Biochemist: The target is the 23S rRNA-like protein from Sorangium cellulosum: MSNTDRPLLDHENLDAYRVAIEFLALSVQLLEEIPKERRELRLQLERAAMSLPLNIAEGAGKPSPADRARYHGIARGSAMECATLLDVSRIMGVVQSKDVEQGKRLLSRLAAMLTRMCR

The starting nanobody, numbered sequentially, is: DVQLVESGGGLVQPGGSLRLSCAASGDLYILVAMGWYRQAPGKQRELVATILSSGIIRYADSVKGRFTISRDNAKNTVYLQMNSLRPEDTAVYYCNALVVSESFTVESYWGQGTLVTVSS

Structural biologist: Every structure and binding effect here is a prediction, not a measurement.

Biochemist: What do L52I and I56V do in the binder's CDR2?

Structural biologist: Leu52 grazes the target's Glu22, Ala25 and Leu26, while Ile56 rests against its Gln102 and Leu106. The pair is predicted to be very damaging, so the starting design remains our reference. No reliable pose emerges; altered branching or lost bulk may spoil the fit.

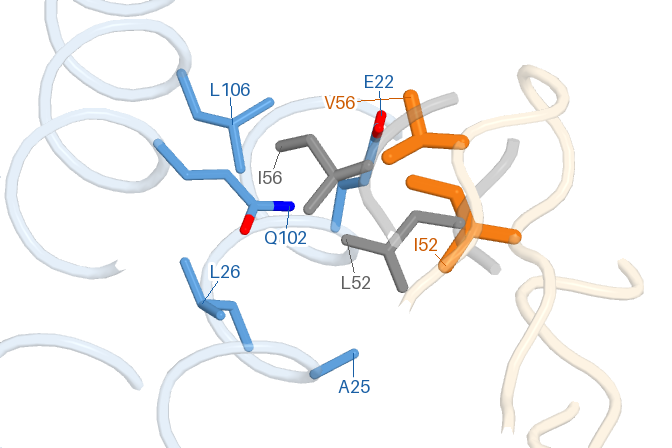
L52I and I56V near target Glu22, Leu26 and Leu106, with old side chains gray, new ones orange and target residues blue. Throughout, dashed lines are the polar contacts of just the one model drawn; only those that persist from model to model count as bonds in the text.

Biochemist: And F104Y, in CDR3?

Structural biologist: Phe104 lies against target Leu8, Leu9 and Tyr17. The change is predicted to be tolerated, without gain, and is not kept. Tyrosine preserves that packing and adds a hydrogen bond to Leu9's backbone, apparently worth little.

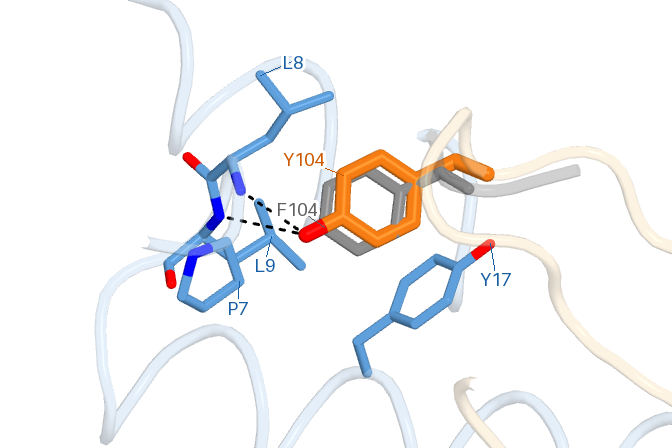
F104Y beside target Leu8, Leu9 and Tyr17.

Biochemist: What about T50R, I57V and V106F together?

Structural biologist: Thr50 hydrogen-bonds to target Gln29, while Ile57 brushes Gln102 and Val106 brushes Ile21. This design scores far below the reference and has no dependable pose. Either larger side chain could crowd the interface.

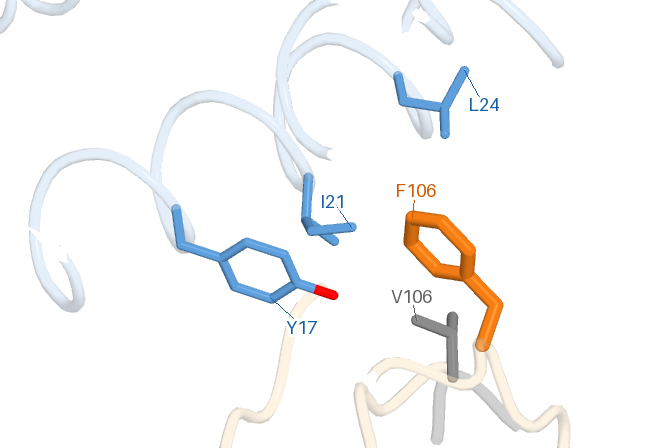
V106F, overlaid on the earlier pose, near target Tyr17, Ile21 and Leu24.

Biochemist: How does A33L, in CDR1, fare?

Structural biologist: Ala33 has no lasting contact with the target. The change is expected to enhance affinity, and this becomes the reference. Leucine just reaches target Ala25 and Gln29, perhaps filling a gap, though such light contact explains little.

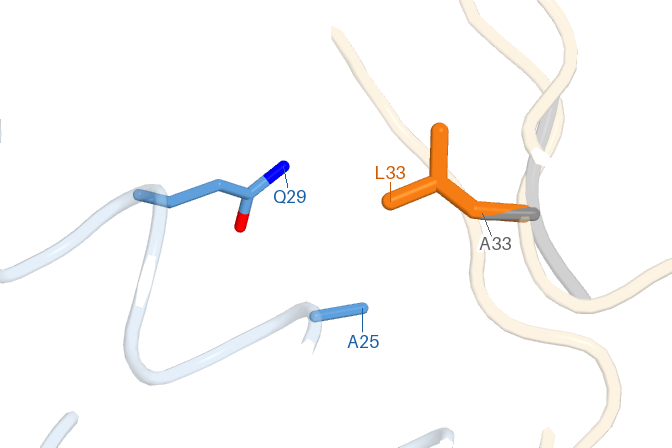
A33L beside target Ala25 and Gln29.

Biochemist: Then T50L with S54P?

Structural biologist: Thr50 hydrogen-bonds to target Gln29, and Ser54 to Glu22 through both backbone and side chain. Predicted binding is much weaker, with no trustworthy pose. Both hydroxyls disappear and proline lacks a backbone NH, so lost hydrogen bonds are a likely cause.

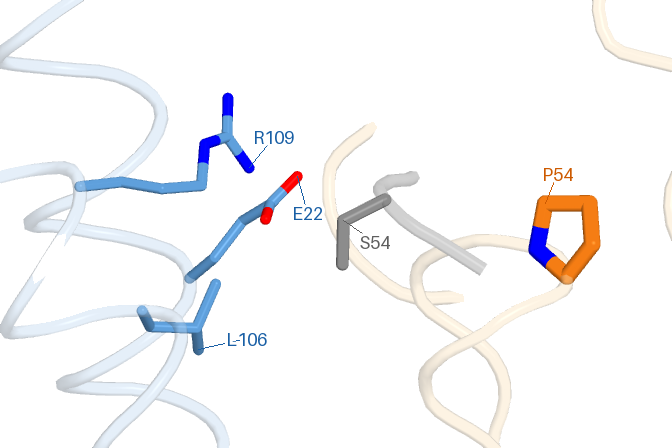
S54P, overlaid on the earlier pose, near target Glu22, Leu106 and Arg109.

Biochemist: What happens with V100E and F104W?

Structural biologist: Val100 lightly touches target Tyr17 and Ile21, and Phe104 sits against Leu8, Leu9 and Tyr17. The pair is predicted to diminish binding sharply. The pose is uncertain; a charge beside hydrophobic residues or an oversized ring could be responsible.

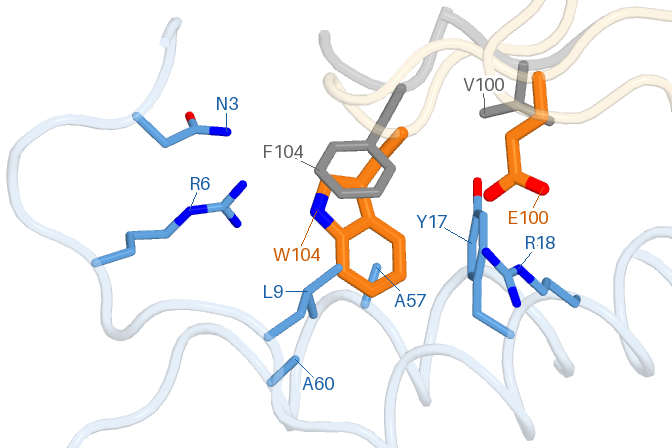
V100E and F104W near target Leu9, Tyr17 and Arg18.

Biochemist: And R58Y, in CDR2?

Structural biologist: Arg58 packs against and hydrogen-bonds to target Gln29, and forms salt bridges with Glu33 and Asp99. The design scores below the reference. The binder adopts another pose, with tyrosine against target Lys98 and Gln102, probably because a neutral ring cannot replace that polar network.

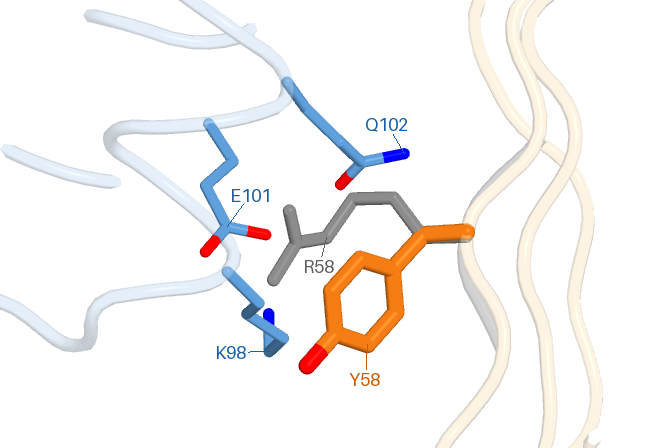
R58Y near target Lys98, Glu101 and Gln102, with the old binder overlaid on the new pose.

Biochemist: What does F104H do?

Structural biologist: It replaces the ring lying against target Leu8, Leu9 and Tyr17, and is expected to reduce affinity. Histidine keeps the leucines, but both it and binder Ile30 lose Tyr17. A smaller, more polar ring seems to cover this patch less well.

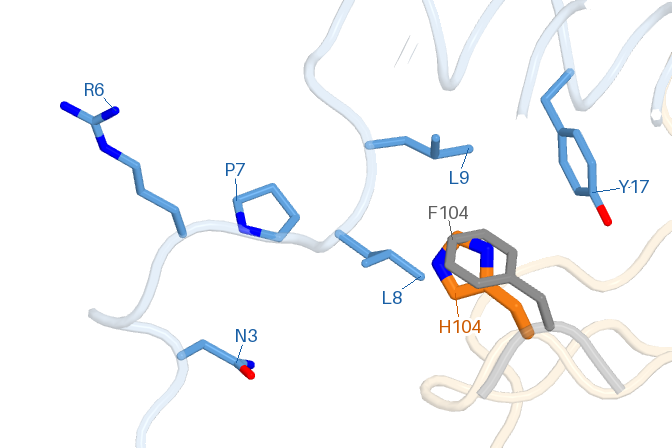
F104H beside target Leu8, Leu9 and Tyr17.

Biochemist: Suppose F104Y comes with V100T?

Structural biologist: Val100 still skims target Tyr17 and Ile21, and Phe104 meets Leu8, Leu9 and Tyr17. The pair is predicted to be advantageous and gives our new reference. The pose shifts, with Thr100 pressing against Tyr17 and Ile21. Tyr104 contacts Asn13, Leu14, Tyr17, Ala57 and Ala60, with a backbone hydrogen bond to Tyr17. Binder Leu47, Glu102 and Val106 gain packing, while Tyr29 and Ile30 lose some. F104Y alone was neutral, so threonine or the combination probably enables this seating.

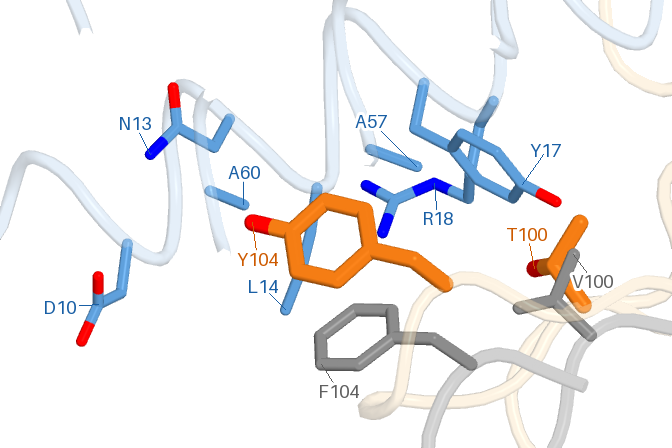
V100T and F104Y near target Asn13, Leu14 and Tyr17, with the old binder overlaid on the new pose.

Biochemist: How about I30G with Y104F?

Structural biologist: Ile30, in CDR1, leans on target Arg18, and Tyr104 occupies the site just described. Predicted binding is about unchanged, so the reference stands. Glycine hardly touches Arg18, but phenylalanine retains tyrosine's contacts, suggesting the ring matters more than its hydroxyl.

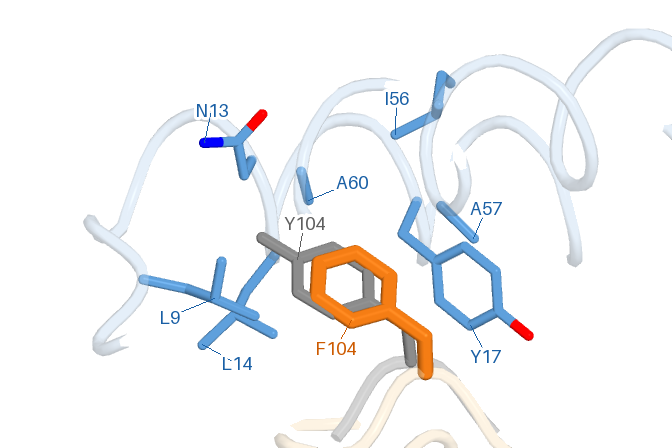
Y104F among target Asn13, Leu14, Tyr17, Ala57 and Ala60.

Biochemist: And R58K?

Structural biologist: Arg58 links target Gln29, Glu33 and Asp99. The change is predicted to be severely damaging, leaving no credible pose. Positive charge alone seems insufficient; arginine's longer reach and branched tip probably let it engage several partners at once.

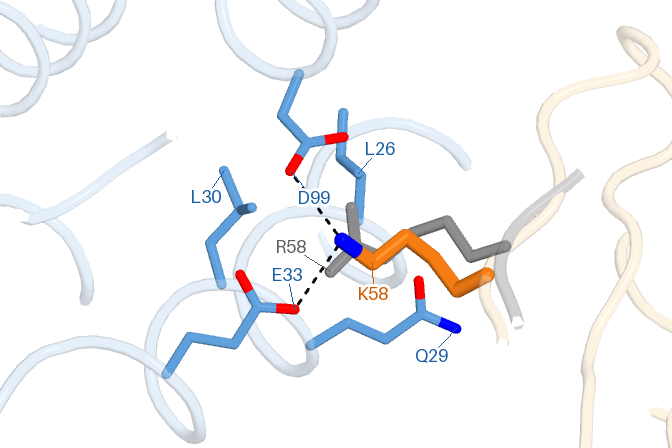
R58K near target Gln29, Glu33 and Asp99.

Biochemist: What comes of I30W?

Structural biologist: Ile30 rests on target Arg18. The design scores level with the reference and is not carried forward. Tryptophan adds contact with Leu14, but bulk here apparently buys little.

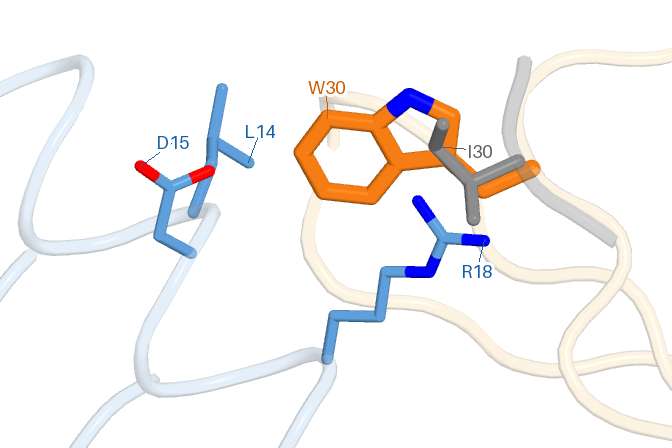
I30W beside target Leu14, Asp15 and Arg18.

Biochemist: Take I56L, R58K and Y104E together.

Structural biologist: Ile56 contacts target Gln102 and Leu106, Arg58 holds its salt bridges, and Tyr104 sits by Leu14 and Tyr17. The combination is expected to reduce affinity greatly, and no clear pose forms. R58K alone did as much, so the other changes cannot be judged.

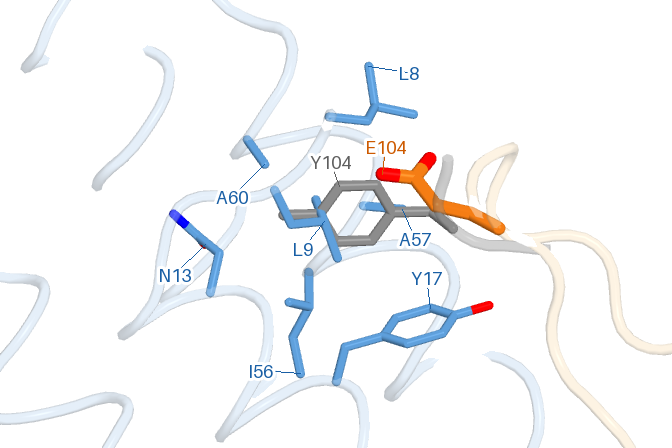
Y104E near target Asn13, Tyr17, Ala57 and Ala60.

Biochemist: And S53K with T105S?

Structural biologist: Ser53 hydrogen-bonds to target Glu22, and Thr105 grazes Tyr17. Predicted binding is far weaker, without a reliable pose. Lysine complements glutamate's charge but may be too long for serine's place, though neither change is isolated.

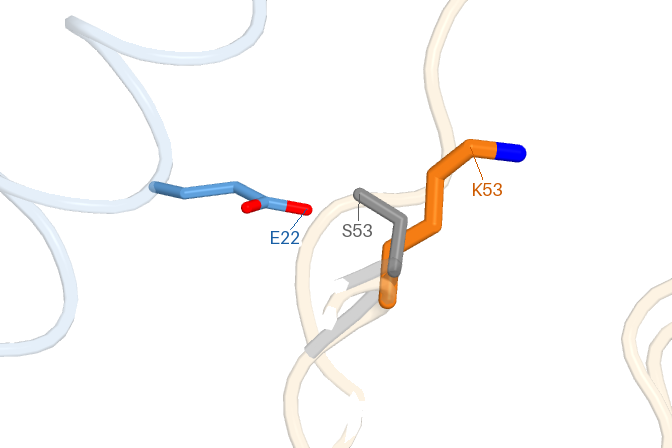
S53K beside target Glu22.

Biochemist: What about I30R, L52F and T105G?

Structural biologist: Ile30 lies on target Arg18, Leu52 skims Glu22 and Ala25, and Thr105 brushes Tyr17. Together they are predicted to boost binding, and become the reference. Arg30 hydrogen-bonds to His11, packs against Leu14 and forms a salt bridge with Asp15. Phe52 spreads over Glu22, Ala25, Leu26 and Gln29, while Gly105 still only brushes Tyr17. Binder Ser53 gains a hydrogen bond to Arg18, and Ile56 reaches Leu26. Charge pairing and broader packing may both help, but the credit cannot be divided.

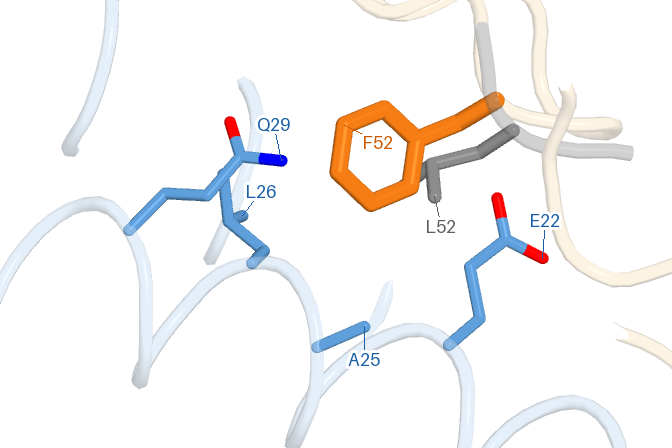
L52F beside target Glu22, Ala25, Leu26 and Gln29.

Biochemist: How do L33I, L98Y and Y104F fare?

Structural biologist: Leu33 lightly touches target Ala25, as Leu98 does Ile21 and Ala25. Tyr104, besides packing, now hydrogen-bonds to both Asn13 and Tyr17. The design scores below the reference. Ile33 and Tyr98 make no steady contact, Phe104 keeps the packing without those hydrogen bonds, and binder Ile56 loses Leu26. Several small losses may add up.

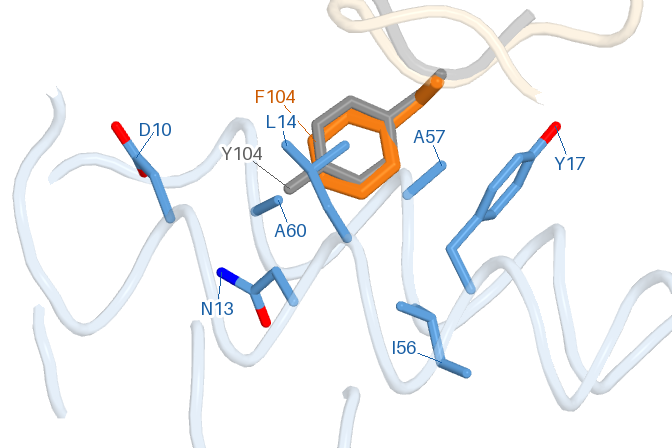
Y104F near target Asn13, Leu14 and Tyr17.

Biochemist: And F52A with E102D?

Structural biologist: Phe52 covers target Glu22, Ala25, Leu26 and Gln29, and Glu102 lies against Leu14. The pair is predicted to diminish binding greatly. Alanine retains only Glu22, and aspartate scarcely reaches Leu14. Binder Leu47 also loses Gln29, and Ile56 loses Leu26, suggesting that the shorter side chains leave the interface underpacked.

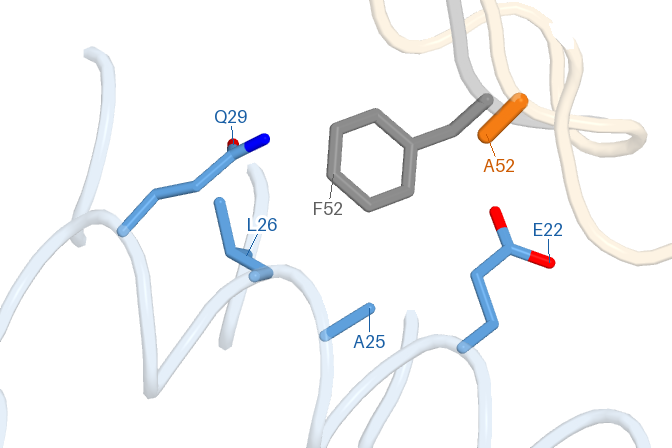
F52A beside target Glu22, Ala25, Leu26 and Gln29.

Biochemist: What do L31K and L98P do?

Structural biologist: Leu31 grazes target Arg18, and Leu98 skims Ile21 and Ala25. This design scores far below the reference, with no convincing pose. Those light contacts explain little, but lysine might repel Arg18, or proline might distort the base of CDR3.

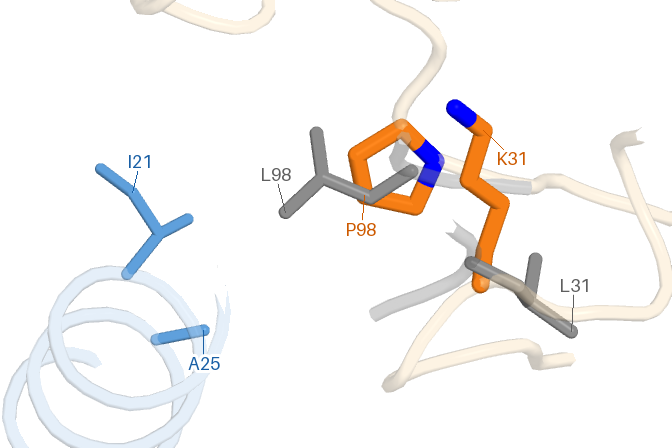
L31K and L98P, overlaid on the earlier pose, near target Ile21 and Ala25.

Biochemist: Which design is best overall?

Structural biologist: The one carrying I30R, A33L, L52F, V100T, F104Y and T105G. It scores far above the start, with a confidently predicted interface: DVQLVESGGGLVQPGGSLRLSCAASGDLYRLVLMGWYRQAPGKQRELVATIFSSGIIRYADSVKGRFTISRDNAKNTVYLQMNSLRPEDTAVYYCNALVTSESYGVESYWGQGTLVTVSS

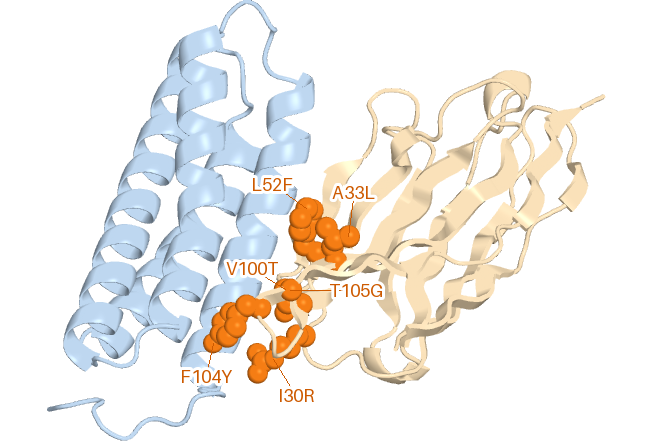
The final complex, with the target pale blue, the binder pale orange and changed side chains as orange spheres.

Biochemist: So what does this target want from a binder?

Structural biologist: The predictions favor a polar network in CDR2: arginine at 58 for target Gln29, Glu33 and Asp99, and small hydroxyl residues at 50, 53 and 54 for Gln29 and Glu22. Alongside, they favor hydrophobic packing, with Phe52 over Ala25 and Leu26, Ile56 against Leu106, and leucine at 33.

In CDR3, they favor tyrosine or phenylalanine at 104 by target Leu14 and Tyr17, with Thr100 and Val106 against Tyr17 and Ile21, and Glu102 reaching Leu14. Binder position 30 is permissive, though arginine there can pair with target Asp15.

They argue against lysine or tyrosine at 58 and histidine at 104. Less certainly, since these changes came in combinations, they disfavor shrinking 52, enlarging 50 or 53, a negative charge at 100, and proline at 54 or 98.